# Side chains at the interface of a minibinder and cytidylate kinase

The target, cytidylate kinase from the TACK group of archaea: MTKSIVISGPPAVGKTTVAKGLAEEFNLTYLSGGDVLKELAREQGFQVDGDDWWDTEEGMEFLGQRETNSEFDKKVDQKLVDLFNKGGMVITSYTLPWLVKNGIKIWLDGSHASSSERMQNRDKMSSQEAYEVTKERYDKNKALYKKLYNFDFGEDTSVFDKIIDTDNLNAKQVIEISKETVRELL

The starting design, a 70-residue minibinder: SNSPNGKKTEAEKEAVFEALMAEIKAYLAMIRALKEAAGGNIDPDVEEQISDLLEEILGLMIEMLRQLRQ

Predicted complex (target, then binder):
């Protein structure tokens, strides 16, 4: 019944925090891309449980599978679309905003400089390294998504109902702007 | 080189699989390191970093499978 919400944006801009805040405020279910992977593994008969499911022999076998038909990538996209279209969800996903026509779509924008500084002020090497690796792959994914889907991921934000520039806002301010956006679009 | 019709040989498919699987394993190692550094107390920012890495793994799986189908 309630429209679903998708939160997208570059790495380290607060997507998870905002998504959880919206889920709490509007009594929705939060789902991440990792949760979708886990569900797909279960549907294929892999025994995956817990938050560290990927660090198991079963999880690694699922992640390294060689599917010879076109079904898996379609299953990923279709699962995201189906969950979103059921309503009642807040989903964090890079690509879902371009795959659905309905619902509420919010882009959280942030500069590399602001995100990099935020990570440097936190836990040291592991957090900074994780951010740099994630940012590098995110930039490579722009070319991949253009080639595969023919949309300008991260550049063409016309599909979004709201774009929030996070560079000069704290988490509470971003959450409140997101809540106001959702209330207007319900 | 690549096949005349853009179809990959079995040797090319194996190279794609190994390269992309190595990237997936590297991202999993980063997730493990983040959880170890957090010492069991995963704050929201560390949780987002893990979620970002898992999103990248999803993209790598999609890319791998699409390339292997060619």
């Amino acid at each position: 019944m309630t429209k679903s919400i998708v939160i997208s944006g570059p790495p380290a801009v607060g997507k998870t925090t905002v998504a959880k805040g919206l889920a709490e405020e509007f009594n929705l279910t939060y789902l991440s891309g990792g949760d979708v992977l886990k569900e797909l593994a279960r549907e294929q008969g892999f025994q995956v449980d817990g938050d560290d499911w990927w660090d198991t022999e079963e999880g690694m076998e699922f992640l390294g599978q060689r599917e010879t038909n076109s079904e898996f990538d379609k299953k990923v996209d279709q699962k995201l679309v189906d969950l979103f279209n059921k309503g009642g969800m807040v989903i964090t996903s890079y690509t879902l905003p371009w795959l659905v026509k309905n619902g509420i779509k919010i882009w959280l924008d942030g500069s590399h400089a602001s995100s990099s500084e935020r990570m440097q002020n936190r836990d040291k090497m592991s957090s900074q390294e994780a951010y740099e690796v994630t940012k590098e792959r995110y930039d490579k994914n722009k070319a991949l998504y253009k080639k595969l889907y023919n949309f300008d991921f991260g550049e063409d934000t016309s599909v979004f109902d709201k774009i929030i520039d996070t560079d000069n806002l704290n988490a509470k301010q971003v959450i409140e702007i997101s809540k106001e956006t959702v209330r207007e679009l319900l | 080189s690549n096949s005349p019709n853009g179809k990959k040989t079995e040797a090319e498919k194996e190279a794609v699989f190994e390269a992309l699987m190595a990237e997936i394993k590297a991202y999993l190692a980063m997730i493990r390191a983040l959880k170890e550094a957090a010492g069991g107390n995963i704050d929201p920012d560390v949780e987002e970093q893990i979620s970002d890495l898992l999103e990248e793994i999803l993209g790598l799986m999609i890319e791998m499978l699409r390339q292997l189908r060619q």

The binder sets two helices against the site. Helix 1 faces target residues Trp54 to Arg66 on one side and the region around Arg137 on the other. Helix 2 runs from the target's phosphate-binding loop, roughly Pro11 to Thr17, past Tyr94 and on toward Asp73.

All structures and binding effects described here come from computer prediction rather than measurement. Each variant is made from the running best and compared with it.

## The phosphate-binding loop and the length of helix 2

What happens with alanine in place of binder Glu48? The glutamate forms hydrogen bonds to the backbone of target Val13, Gly14 and Lys15, and a salt bridge with Lys15. Computed binding goes down, and the mutation is dropped. The model cannot place this variant reliably. A loop that holds phosphate probably welcomes a carboxylate, for which alanine offers no substitute.

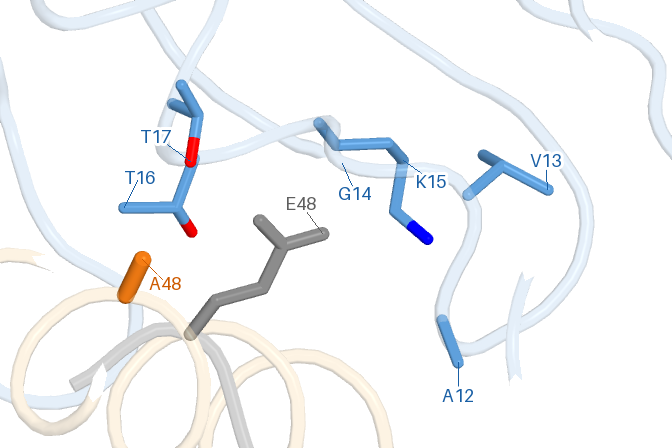
Alanine in place of binder Glu48, with the old side chain gray, the new one orange and target residues Ala12 to Thr17 blue. Here and below, any dashes link polar atoms that lie close in one sampled model; the description keeps to bonds found in a majority of the models.

How does the design fare with glycine in place of binder Met64, which only grazes target Leu63 and Gln65? The prediction is essentially unchanged, and methionine stays. Glycine makes no lasting contact with the target, but there seems to be little here to lose.

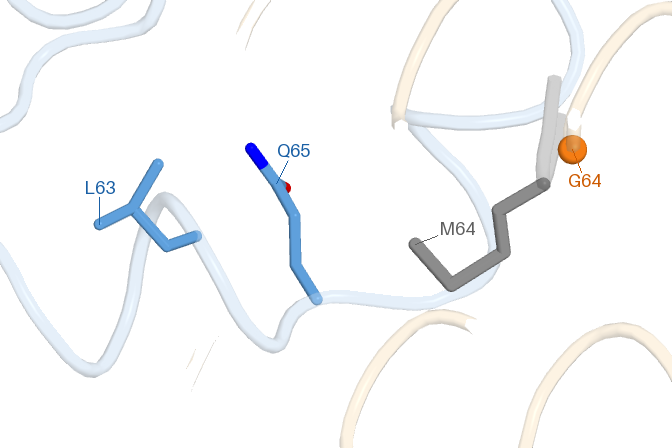
Glycine in place of binder Met64, beside target Leu63 and Gln65.

What about tryptophan in place of binder Ile24, together with tyrosine in place of Glu55? The isoleucine brushes target Leu63, while the glutamate rests against target Ser93 and Tyr94 and hydrogen-bonds to the latter's backbone. This variant comes out far behind in the prediction and is set aside. It has no dependable bound structure. Either large ring could crowd the interface, but their effects cannot be separated.

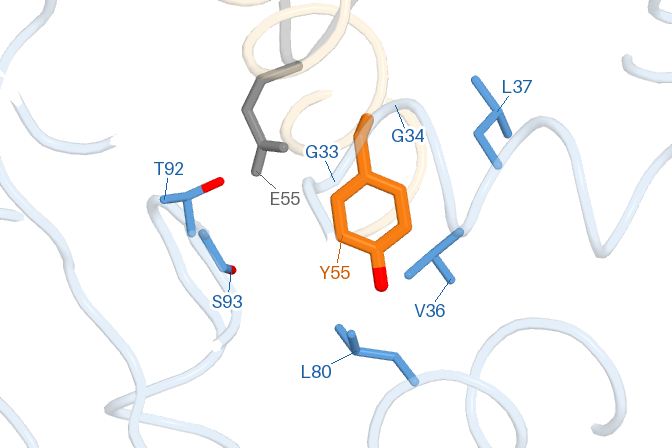
Tyrosine in place of binder Glu55, among target residues including Gly33, Leu37, Thr92 and Ser93.

What does glycine in place of binder Arg69 do? Near the end of helix 2, the arginine lies against target Ser70 and forms a salt bridge with Asp73. Computed binding goes up, and this variant becomes the running best. Glycine only skims target Thr68, while binder Glu47 and Leu65 gain packing against target Lys20 and Gln65, respectively, and some helix 1 contacts are lost. The local contacts do not explain the gain, which may reflect a shift in how the binder sits.

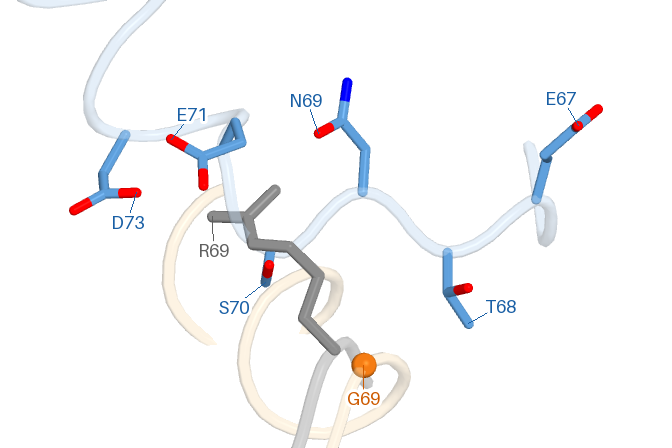
Glycine in place of binder Arg69, near target Thr68, Ser70 and Asp73.

## The edges of the site and the pocket at target Tyr94

What follows from tyrosine in place of binder Phe17 and aspartate in place of Pro44? The phenylalanine, on helix 1, leans on target Gly64 and Arg66. The proline, at the start of helix 2, hardly reaches target Thr17. The modelled interaction gets stronger, and both mutations are carried forward.

Tyrosine keeps the ring's packing and adds a hydrogen bond to the backbone of target Gly64. Aspartate settles against target Thr16 and Thr17, with a hydrogen bond to Thr17 and a salt bridge to Lys20. Both plausibly help by pairing with nearby polar groups, though neither can be credited alone.

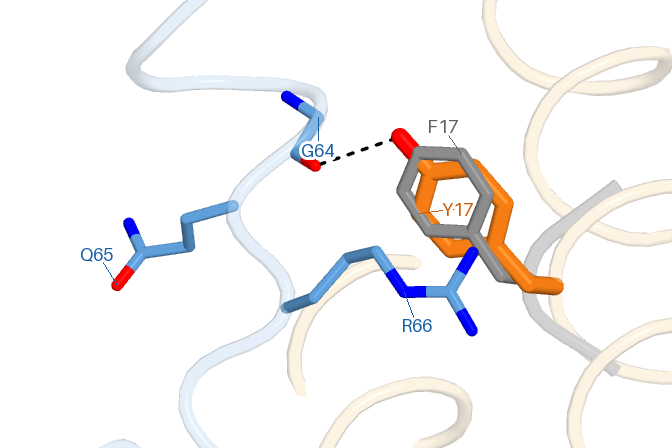
Tyrosine in place of binder Phe17, with target Gly64, Gln65 and Arg66.

How does the model respond to leucine in place of binder Ile31 and histidine in place of Glu55? The isoleucine touches target Trp54, and the glutamate hydrogen-bonds to the backbone of target Tyr94. By the model, this variant is less likely to bind, so neither mutation is kept. Leucine still meets Trp54. Histidine stays against Tyr94 but trades the backbone bond for a hydrogen bond to target Tyr145. That trade may be the cost, although leucine could contribute.

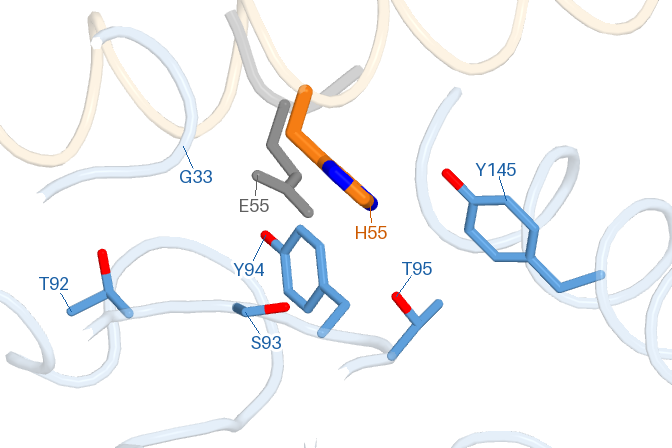
Histidine in place of binder Glu55, near target Ser93, Tyr94 and Tyr145.

## Around target Trp54, Lys15 and Gly64

What is the effect of tryptophan in place of binder Leu28, with arginine in place of Ala37? The leucine nestles against target Trp54, Met60 and Leu63, whereas the alanine makes only glancing contact with target Ser126. Computed binding falls sharply, and the running best stands. No reliable placement emerges, so contacts cannot show which mutation is responsible. A poor fit of tryptophan in the hydrophobic patch is one possibility.

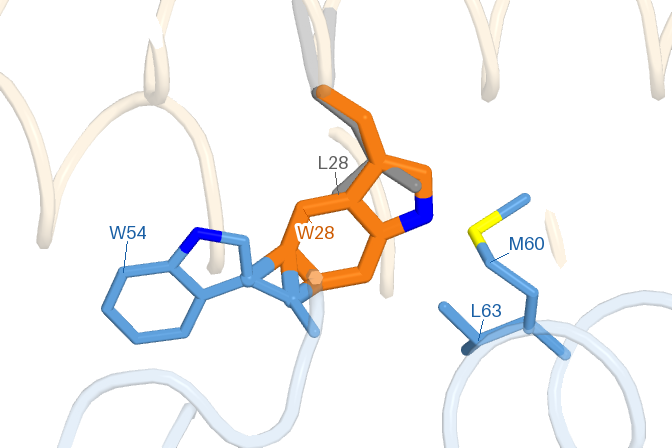
Tryptophan in place of binder Leu28, with target Trp54, Met60 and Leu63.

What changes with asparagine in place of binder Asp52? This helix 2 aspartate touches target Pro11, hydrogen-bonds to the backbone of Ala12 and forms a salt bridge with Lys15. The modelled interaction gets much weaker, so aspartate stays. Asparagine loses those loop contacts and lies against target Thr134 instead. Because the side chains are similar in size, the negative charge is probably what matters.

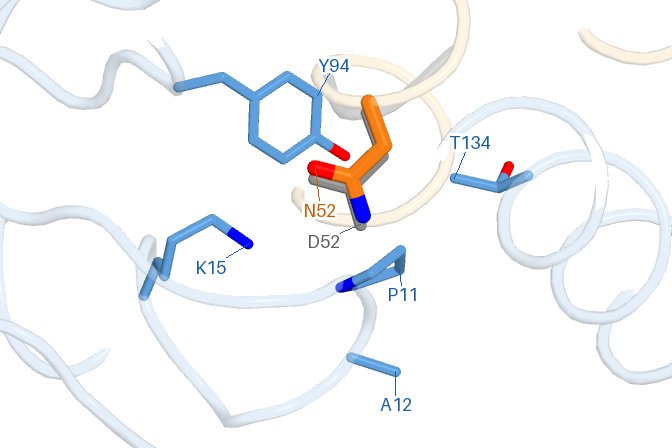
Asparagine in place of binder Asp52, near target Pro11, Ala12, Lys15 and Thr134.

How does the design fare with arginine in place of binder Met21, a helix 1 residue resting on target Gly64? It comes out well behind in the prediction, and methionine is retained. Arginine hydrogen-bonds to the backbone of Gly64, but binder Tyr17 loses its packing there, and binder Leu54 and Leu65 also lose contacts. The long, charged side chain may disturb its surroundings more than the new bond repays.

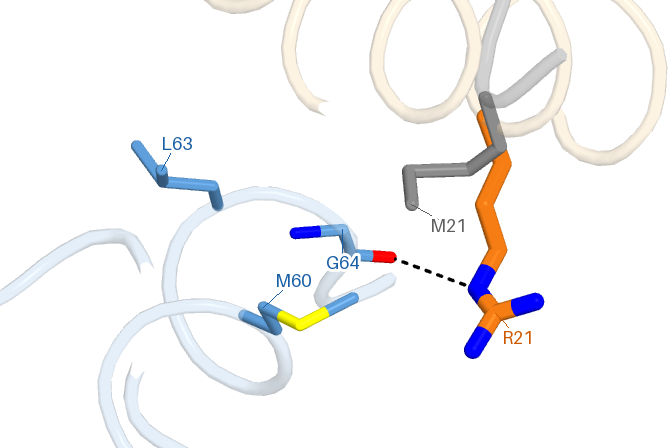
Arginine in place of binder Met21, beside target Met60, Leu63 and Gly64.

What about threonine in place of binder Asp44, plus arginine in place of Leu54? The aspartate engages target Thr16, Thr17 and Lys20, while the leucine, midway along helix 2, fits against target Gly34, Leu37 and Trp54. The model finds this variant far less likely to bind, and it is discarded. Its position on the target is uncertain. Removing a salt bridge and pushing a charge into a hydrophobic patch are both plausible causes.

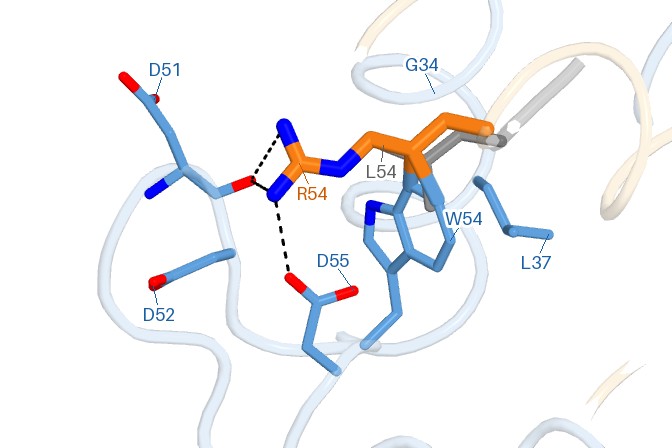
Arginine in place of binder Leu54, among target residues including Gly34, Leu37 and Trp54.

What does tryptophan in place of binder Leu28 do alone, where leucine meets target Trp54, Met60 and Leu63? Computed binding drops steeply, so leucine stays. This mutation therefore does harm even without arginine at binder position 37. Tryptophan reaches the same target residues, but binder Asp44 loses its contact with target Thr16 and its hydrogen bond to Thr17. The fused rings may shift the binder enough to loosen distant contacts.

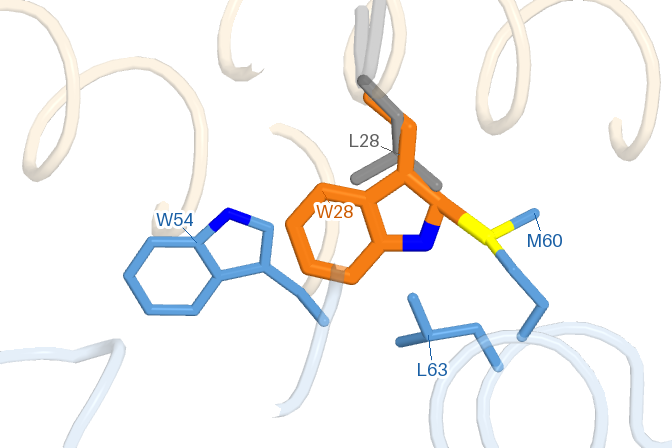
Tryptophan in place of binder Leu28, shown against target Trp54, Met60 and Leu63.

## Polar partners along both helices

What happens with arginine in place of binder Gly69, which just brushes target Thr68, now that the binder carries Tyr17 and Asp44? The variant comes out ahead in the prediction and becomes the running best. Arginine regains its salt bridge with target Asp73 and now lies against Thr68, hydrogen-bonding to its backbone. In the starting design, where the model favors removing it, it lies against target Ser70 instead. Its value seems to depend on the rest of the binder.

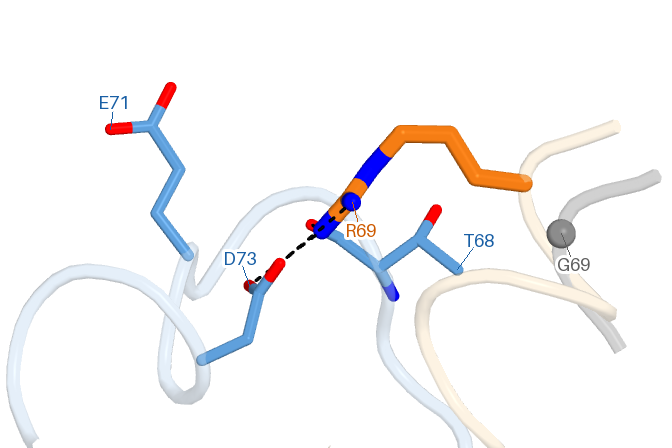
Arginine in place of binder Gly69, with target Thr68, Glu71 and Asp73.

What comes of aspartate in place of binder Gln49 and threonine in place of Glu55? The glutamine touches target Met119 and hydrogen-bonds to the backbone of Arg118, while the glutamate engages target Ser93 and Tyr94. The modelled interaction gets far weaker, and both mutations are dropped. Aspartate exchanges the glutamine's contacts for a salt bridge with target Arg122. Threonine touches Tyr94 without bonding to its backbone. Both may be too short to reach the former backbone partners, but their shares of the loss are unknown.

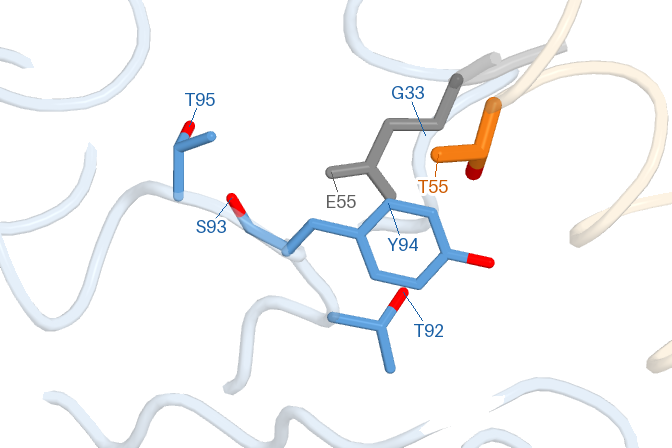
Threonine in place of binder Glu55, near target Gly33 and Thr92 to Thr95.

How does the model treat asparagine in place of binder Glu63, which contacts target Leu144 and forms a salt bridge with Lys147? Computed binding holds about level, and glutamate stays. Asparagine keeps the Leu144 contact and hydrogen-bonds to Lys147, suggesting that a neutral polar partner is enough here.

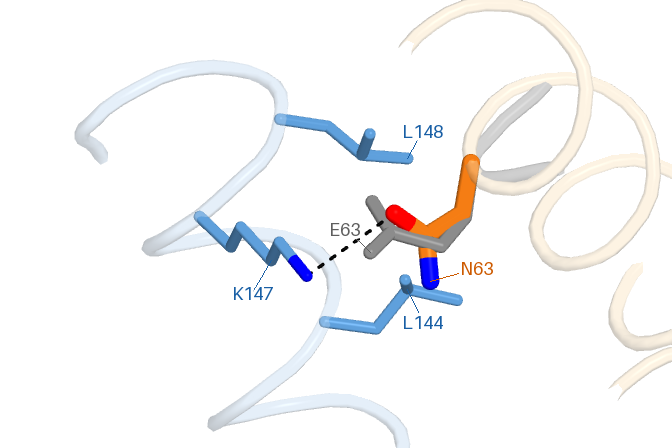
Asparagine in place of binder Glu63, beside target Leu144, Lys147 and Leu148.

What results from tyrosine in place of binder Leu28 and lysine in place of Arg32? The leucine meets target Trp54, Met60 and Leu63, and the arginine forms a salt bridge with target Asp55. The variant roughly ties in the prediction and is not carried forward. Lysine preserves the salt bridge. Tyrosine loses the Leu63 contact but hydrogen-bonds to the backbone of target Trp54 and Asp55. Its smaller, hydroxyl-bearing ring may fit where tryptophan does not, at least alongside lysine.

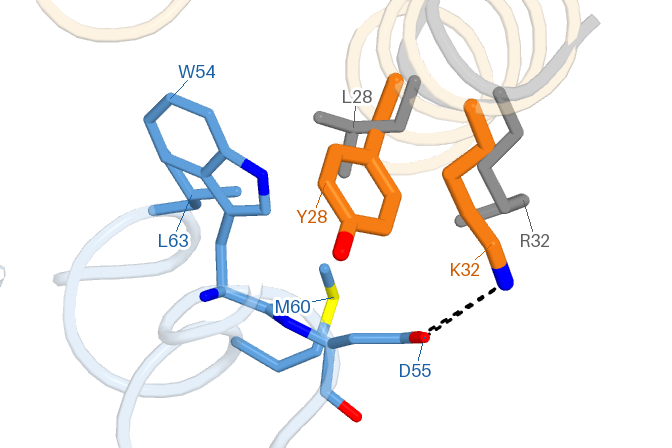
Tyrosine in place of binder Leu28 and lysine in place of Arg32, with target Trp54, Asp55, Met60 and Leu63.

## The whole interface

The best design overall has tyrosine in place of Phe17 and aspartate in place of Pro44, with Arg69 restored. It comes out far ahead of the starting design in the prediction.

Its sequence: SNSPNGKKTEAEKEAVYEALMAEIKAYLAMIRALKEAAGGNIDDDVEEQISDLLEEILGLMIEMLRQLRQ

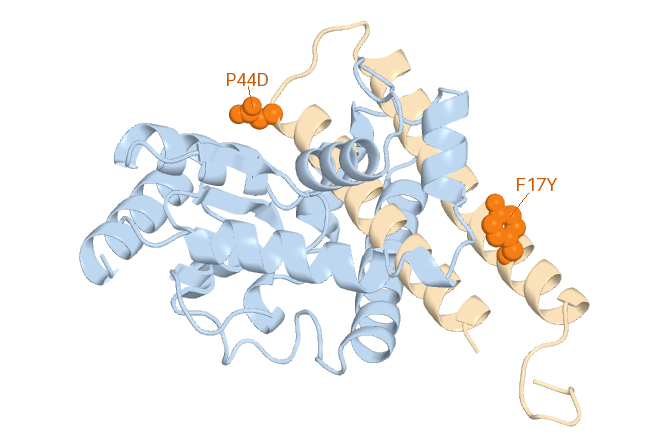
The final complex, with the target pale blue, the binder pale orange and side chains that differ from the start as orange spheres.

The predictions favor carboxylates at binder positions 48 and 52, facing target Lys15 and the backbone of its loop. They also favor leucine at binder position 28, against target Trp54, and methionine at binder position 21. Binder Leu54 and Glu55 appear to suit the hydrophobic patch and the target's Tyr94 backbone, respectively, though that evidence comes only from paired mutations.

At the edges, the model prefers binder Tyr17 and Asp44 together, and Arg69 in their company. Binder positions 63 and 64 look more forgiving. The predictions argue against removing the charges at the loop, or placing tryptophan at binder position 28 or arginine at 21. Less certainly, they argue against a charge at binder position 54, a shorter side chain at 49, and a ring or short side chain at 55.